Engineer: The target is an SprT-like domain-containing protein, or possibly one domain of it, and the binder is a 94-residue minibinder.

Target sequence: MNIPAKFNLMGQTIEVEYLKGLRVETDGVGEAAYGLNKIRIQENAEGNPRTREAIEETFCHELVHWILKMMEENNLRIDERFVGIFSGLLHQALSTFSWD

Starting binder: GAEEIAEELIEAAAEELSDEDMEIIREVFEKAVKAKKKGLTPSYHAKGGKSRLRFKNDKEIVDVDLNGLKSHEALTTAIVAVEKLYGDNMTLRH

Modelled complex:
């Protein structure tokens, strides 16, 4: 699937940022940085190998967090089981779209 | 301000949450207020079935365990209160 460089939600521009050292810095591979209007993603880097599919799934995961934030659905936003399942299925759908 | 808004959110939850969870939320919030005074930046980590808040800068890391909370609503309350304390500048990490 194609990951955008930026997109809009509720009139806010959210930028997608790739970092080589996010995992070392944060002990995680993805961030929904609400105060910065960013999604931050660990890129494929020496010491931190990532497949394209893993990067795409991380984007979907953070996108779902952002959508739930904008919806003010805080119980769901904080529910990592819900977000993990939803974003995994979202990634499957988006990555397998076919147009004739 | 921001501290008062967050405190009101916590105390409004008392009608729906157990006394045990409320005690933990208040302790978490007190630690968050101290961390903010030190200029530490907050993040929430939910990985491997464990939940924590991390307050950090270049010199110091303070971790606050959230696994003692019994209900999901209490977990959400703790996290949203810290977010409001920091003016919605928290980062959610995986």
């Amino acid at each position: 699937m194609n990951i955008p460089a930026k997109f809009n939600l509720m009139g806010q521009t959210i930028e997608v940022e790739y970092l080589k050292g996010l995992r070392v810095e944060t002990d995680g591979v993805g961030e929904a940085a609400y105060g910065l209007n960013k999604i931050r993603i660990q890129e494929n880097a020496e010491g931190n190998p990532r497949t394209r599919e893993a990067i795409e799934e991380t984007f979907c995961h953070e996108l779902v967090h952002w959508i739930l934030k904008m919806m003010e659905e805080n119980n769901l936003r904080i529910d990592e089981r819900f977000v993990g399942i939803f974003s995994g299925l979202l990634h499957q759908a988006l990555s397998t779209f076919s147009w004739d | 301000g921001a501290e008062e808004i967050a405190e009101e959110l916590i105390e409004a939850a008392a009608e729906e949450l157990s006394d045990e969870d409320m005690e933990i939320i208040r302790e978490v919030f007190e630690k968050a207020v101290k961390a903010k005074k030190k200029g530490l930046t907050p993040s929430y980590h939910a990985k491997g079935g464990k939940s924590r808040l991390r307050f950090k800068n270049d010199k110091e890391i303070v971790d606050v365990d959230l696994n003692g909370l019994k209900s999901h609503e209490a977990l959400t309350t703790a996290i949203v209160a810290v977010e409001k304390l920091y003016g919605d500048n928290m980062t959610l990490r995986h």

Where does it sit?

Analyst: The binder's last strand pairs with target V29 to A33 and reaches target H61, E62 and H65. Its third helix lies against target N74, N75, R77 and I78. All structures and outcomes here are model predictions, not experimental results.

Engineer: Taking that binder as the working design, does the E83P variant outperform it?

Analyst: No, it is predicted to underperform badly. Binder E83, in the third helix, forms a salt bridge with target R77, and the variant has no reliable pose. Proline removes the charge and may also distort the helix.

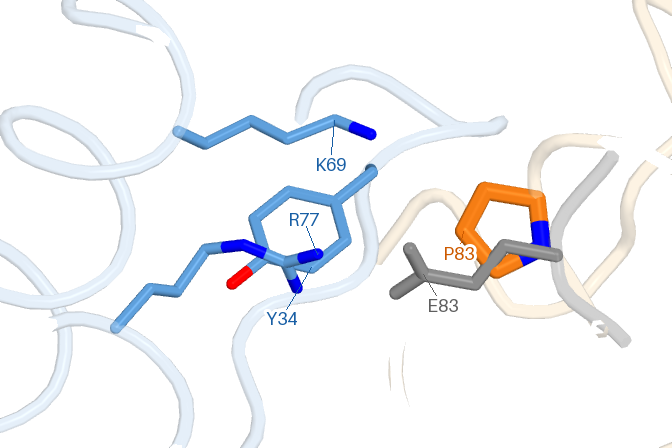
E83P laid onto the earlier pose near target Y34, K69 and R77, with the old side chain gray, the new one orange and target residues blue. Here and below, any dashes link polar atoms that lie close in one sampled model; the discussion ignores those that don't recur across predictions.

Engineer: Does D88I make this a weaker binder?

Analyst: Yes, much weaker in the prediction. Binder D88, in a loop, pairs with target K69, whereas isoleucine finds no lasting partner. Binder R52 and K56 also lose their links to target D27 and E25. A branched, oily side chain may suit this loop poorly.

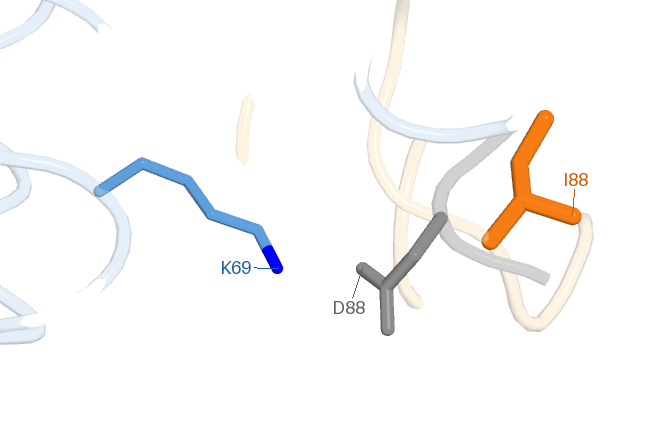
D88I with target K69.

Engineer: Before I order E83W, does it hurt binding?

Analyst: Yes, predicted binding suffers severely. The bridge to target R77 is gone and no dependable pose emerges. Tryptophan fits helices better than proline does, so the missing charge looks like the shared problem.

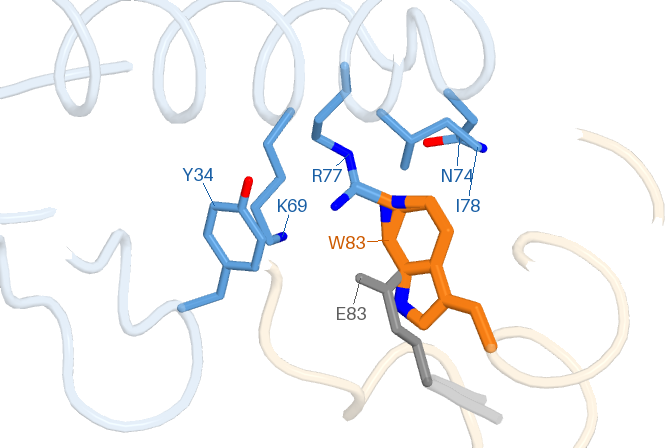
E83W with target Y34, K69, N74, R77 and I78.

Engineer: What happens to binding with L75Q?

Analyst: It is expected to get weaker. Binder L75, in the third helix, rests against target I78, and glutamine keeps no stable contact. A polar amide is probably a poor partner for that hydrocarbon side chain.

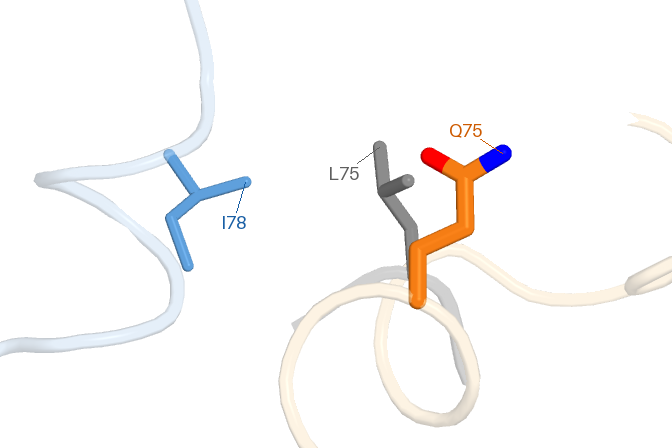
L75Q with target I78.

Engineer: Does A46Q/E83V strengthen or weaken the complex?

Analyst: It weakens the modelled complex greatly, leaving no trustworthy pose. Binder A46, in the first strand, originally touches target E80. Losing the E83 salt bridge could explain the result alone, so A46Q can't be judged.

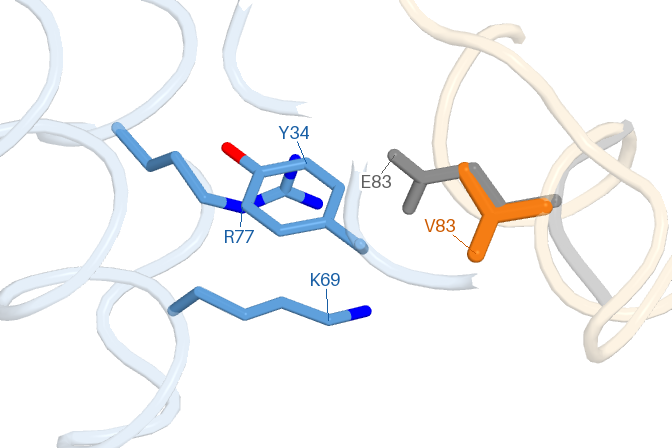
E83V laid onto the earlier pose, with target Y34, K69 and R77.

Engineer: Is it correct that T91I outperforms the working design?

Analyst: No, predicted performance is on par, so threonine stays. Binder T91, in the last strand, lies against target E31 and A33, while isoleucine only grazes A32 and A33. Binder K47 gains a bridge to target D27. Both residues at 91 are beta-branched and suit strands, which may explain the tolerance.

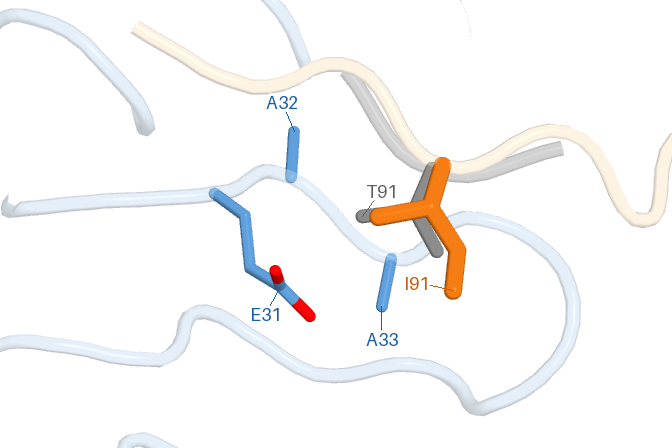
T91I with target E31, A32 and A33.

Engineer: Would I79W make it a weaker binder?

Analyst: Yes, far weaker by prediction. Binder I79, in the third helix, sits against target I78, and tryptophan touches both I78 and R77. The contacts don't explain the drop, though the large ring may fit awkwardly.

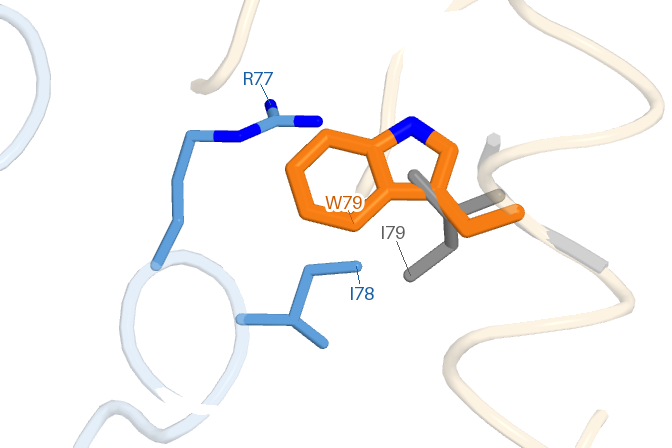
I79W with target R77 and I78.

Engineer: Before T76H/M90V goes on the order sheet, does it hurt?

Analyst: Yes, computed binding suffers heavily, with no credible pose. Binder T76, in the third helix, nestles against target N74 and N75 and hydrogen-bonds to N75. Binder M90, in a loop, only brushes target A32 and Y34. Either substitution could be responsible.

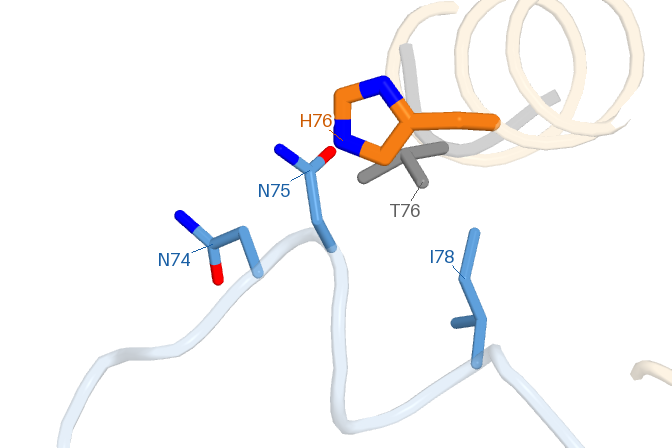
T76H with target N74, N75 and I78.

Engineer: What happens if we go with D88G/L92I?

Analyst: Predicted binding improves greatly, and this becomes the working design. Binder G88 gives up the bridge to target K69 and skims Y34 and G35. In the last strand, binder I92 keeps leucine's backbone hydrogen bond to target A32 and its contact with H65, and adds Y34. Binder M90 gains a backbone bond to target Y34, while R52 and K56 lose their links.

Glycine's flexibility and isoleucine's strand preference may together extend the strand pairing, but neither can be credited alone. The D88 bridge is evidently dispensable here.

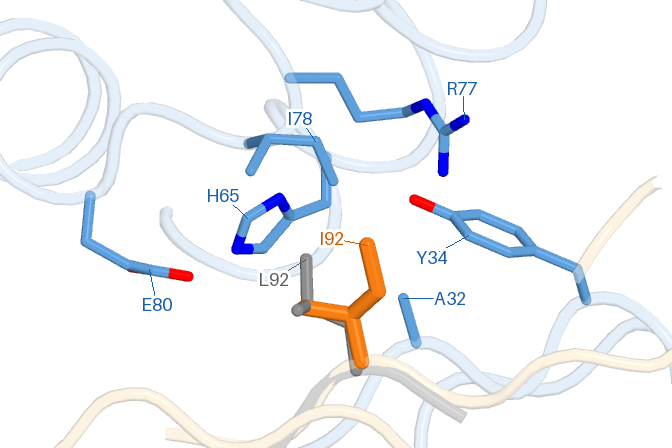
L92I with target A32, Y34, H65, R77, I78 and E80.

Engineer: Does I92M/H94F strengthen or weaken that complex?

Analyst: It weakens it in the model. Binder M92 trades target H65 for I78. At the binder's tip, F94 keeps the backbone bonds to target V29 and G30 but loses histidine's hydrogen bond to E62 and its contact with T58. That polar pocket may want a hydrogen-bonding ring, although the substitutions aren't separated.

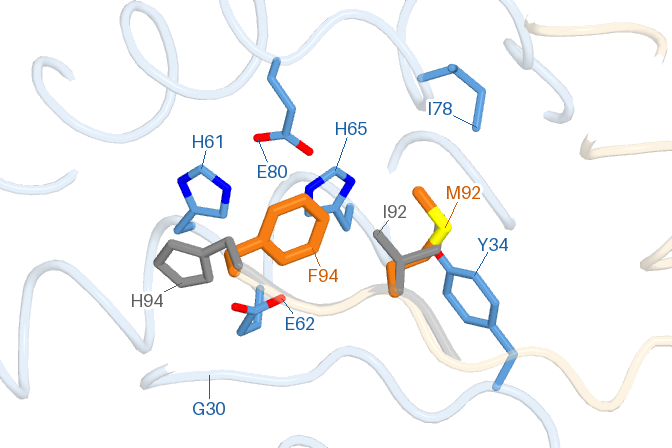
I92M/H94F with target G30, Y34, H61, E62, H65, I78 and E80.

Engineer: Does K56F/V80N outperform the working design?

Analyst: No, it is predicted to fall far short, with no settled pose. Binder K56, in the second strand, hardly reaches target E25, while binder V80, in the third helix, leans on target N74. Asparagine is a poorer helix former and might disturb that contact, but blame can't be assigned.

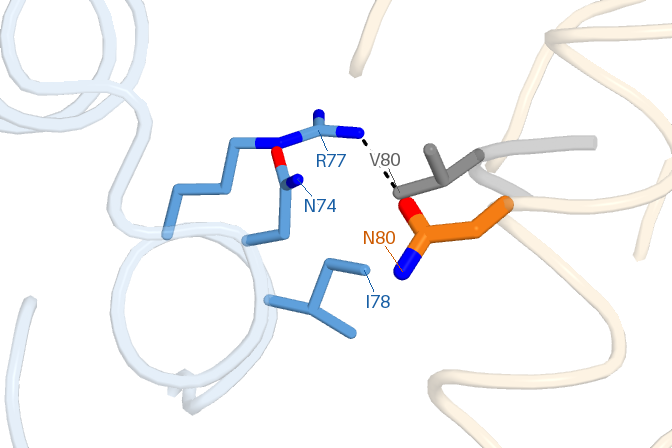
V80N with target N74, R77 and I78.

Engineer: Can you tell me whether R93H makes it a weaker binder?

Analyst: Yes, weaker as modelled. Binder R93, in the last strand, lies along target T26 and E31 and forms a salt bridge with E31. Histidine keeps both contacts but offers only a hydrogen bond, suggesting the charge matters.

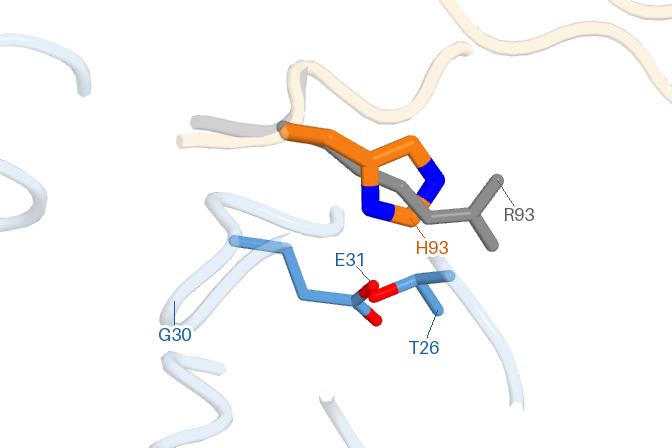
R93H with target T26, G30 and E31.

Engineer: Before I order E83K/H94K, does it hurt binding?

Analyst: Yes, the predicted loss is large, and the pose becomes uncertain. In the working design, binder E83 bridges both target K69 and R77, so lysine would face two like charges. The variant also removes binder H94's ring from beside target H61, and the effects can't be untangled.

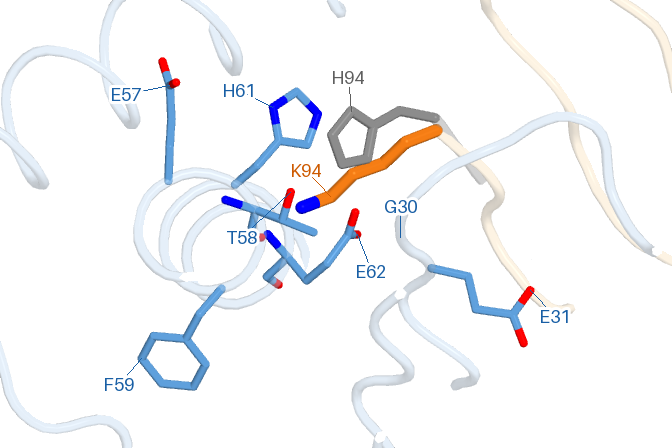
H94K laid onto the earlier pose, with target G30, E31, T58, H61 and E62.

Engineer: What happens to binding with T91Y?

Analyst: It gets much weaker in the prediction. Tyrosine keeps threonine's contacts with target E31 and A33 and adds L36, while binder N89 loses target G35. The contacts don't account for so large a drop. Since isoleucine is tolerated, the position may prefer something compact and branched.

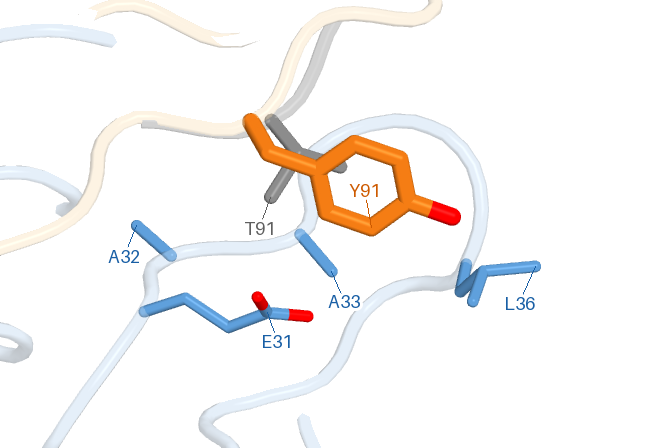
T91Y with target E31, A32, A33 and L36.

Engineer: Does M90F strengthen or weaken the complex?

Analyst: It strengthens the predicted complex and joins the working design. Binder F90 makes the same backbone bond to target Y34 as methionine. Binder K56 regains its bond to the target E25 backbone, and N89 leaves target G35. No new contact by the ring explains the gain, though it might steady the loop.

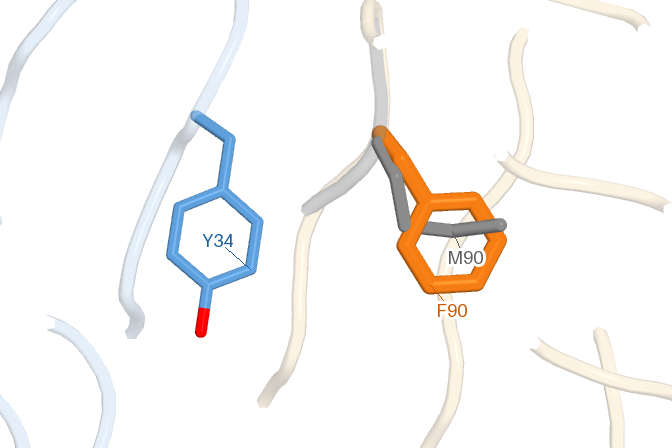
M90F with target Y34.

Engineer: Is it correct that K56G/I92M outperforms that design?

Analyst: No, the two are predicted to be on par, so neither substitution is kept. Binder G56 loses the bond to target E25. Binder M92 retains target A32, Y34 and H65, exchanging R77 for I78. This tolerance hints that H94F drives the loss in I92M/H94F, although the backgrounds differ.

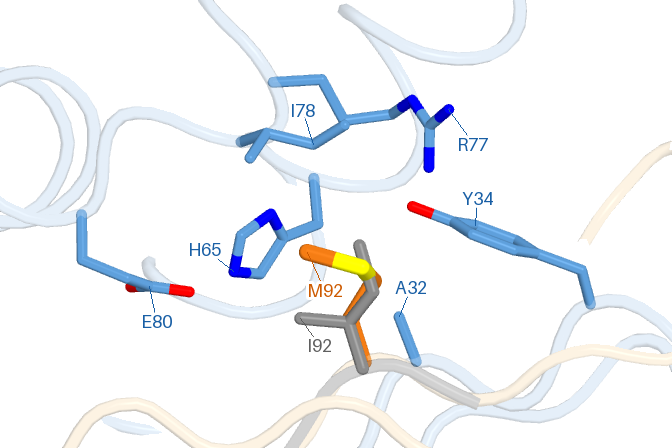
I92M with target A32, Y34, H65, R77, I78 and E80.

Engineer: Does H72D/R93Q make it a weaker binder?

Analyst: Yes, it is computed to be weaker. Binder H72, in the third helix, hydrogen-bonds to the target N75 backbone and touches N75, I78 and D79. Aspartate holds none of these, perhaps repelled by D79. Binder Q93 reduces the bridge with target E31 to a hydrogen bond. Both losses could contribute.

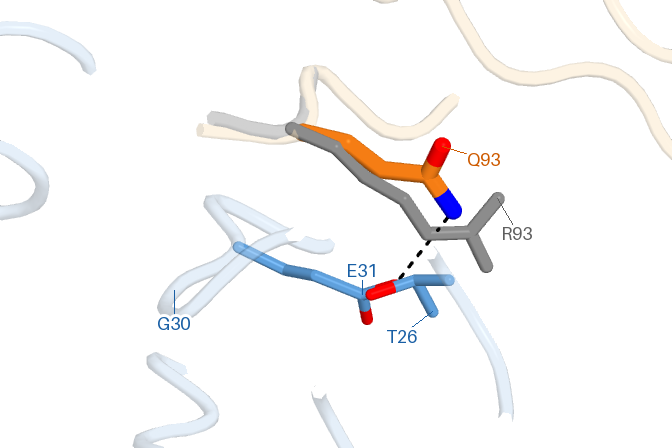
R93Q with target T26, G30 and E31.

Engineer: Before E83W/T91H goes on the order sheet, does it hurt?

Analyst: Yes, expected binding suffers badly, and no convincing pose forms. Binder E83's bridges to target K69 and R77 are removed, and a ring replaces binder T91 beside target E31 and A33. E83W is damaging alone, so this says little about T91H.

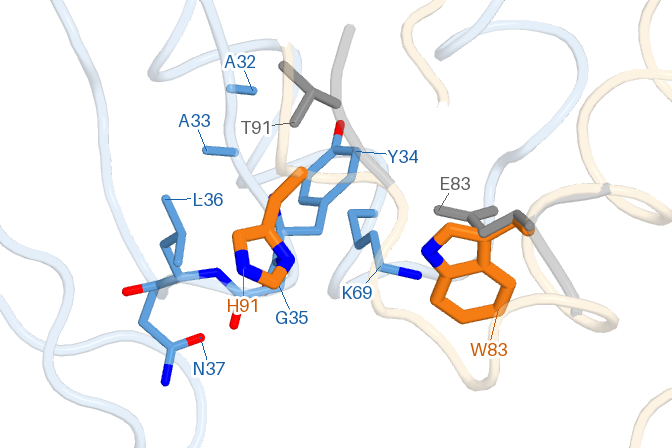
E83W/T91H laid onto the earlier pose, with target A33, Y34, L36 and K69.

Engineer: What happens if we go with Y44M/E83L?

Analyst: Predicted binding gets far weaker, again without a reliable pose. Binder Y44, in the first strand, scarcely meets target I78. Leucine suits a helix but cannot pair with target K69 or R77, making E83L the likelier cause.

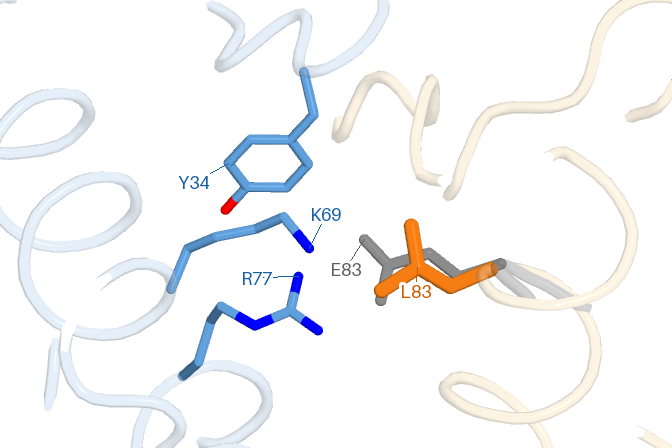
E83L laid onto the earlier pose, with target Y34, K69 and R77.

Engineer: Which design is best overall?

Analyst: The one carrying D88G/M90F/L92I. It is predicted to bind far better than the start, with a confidently modelled interface.

Final binder: GAEEIAEELIEAAAEELSDEDMEIIREVFEKAVKAKKKGLTPSYHAKGGKSRLRFKNDKEIVDVDLNGLKSHEALTTAIVAVEKLYGGNFTIRH

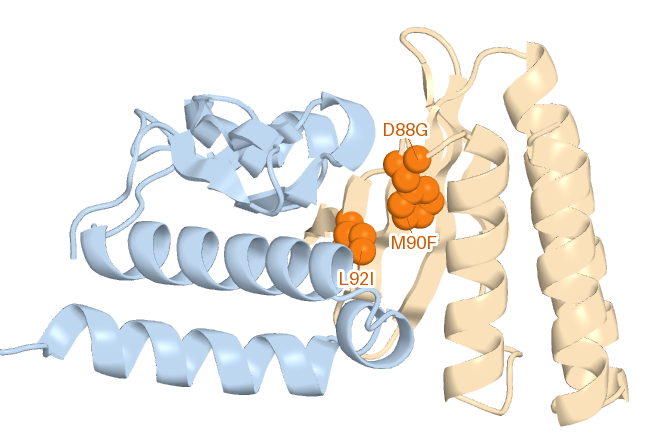
The final complex, with the target pale blue, the binder pale orange and the side chains that differ from the start as orange spheres.

Engineer: So what does this target want from a binder?

Analyst: The predictions favor a strand whose backbone pairs with target V29, G30, A32 and Y34. In the binder, they favor phenylalanine at 90, a compact branched residue at 91, isoleucine or possibly methionine at 92, arginine at 93 facing target E31, and probably histidine at 94 beside target H61 and E62. Glycine at 88 does well alongside I92.

On the helix, they favor binder E83 between target K69 and R77, and the aliphatic L75 and I79 against target I78. Binder H72, T76 and V80 seem worth keeping, though each changes only in a pair. The predictions argue against removing the charge at 83 or 93, a polar residue at 75, isoleucine at 88, and large rings at 79 or 91, even when they add contacts.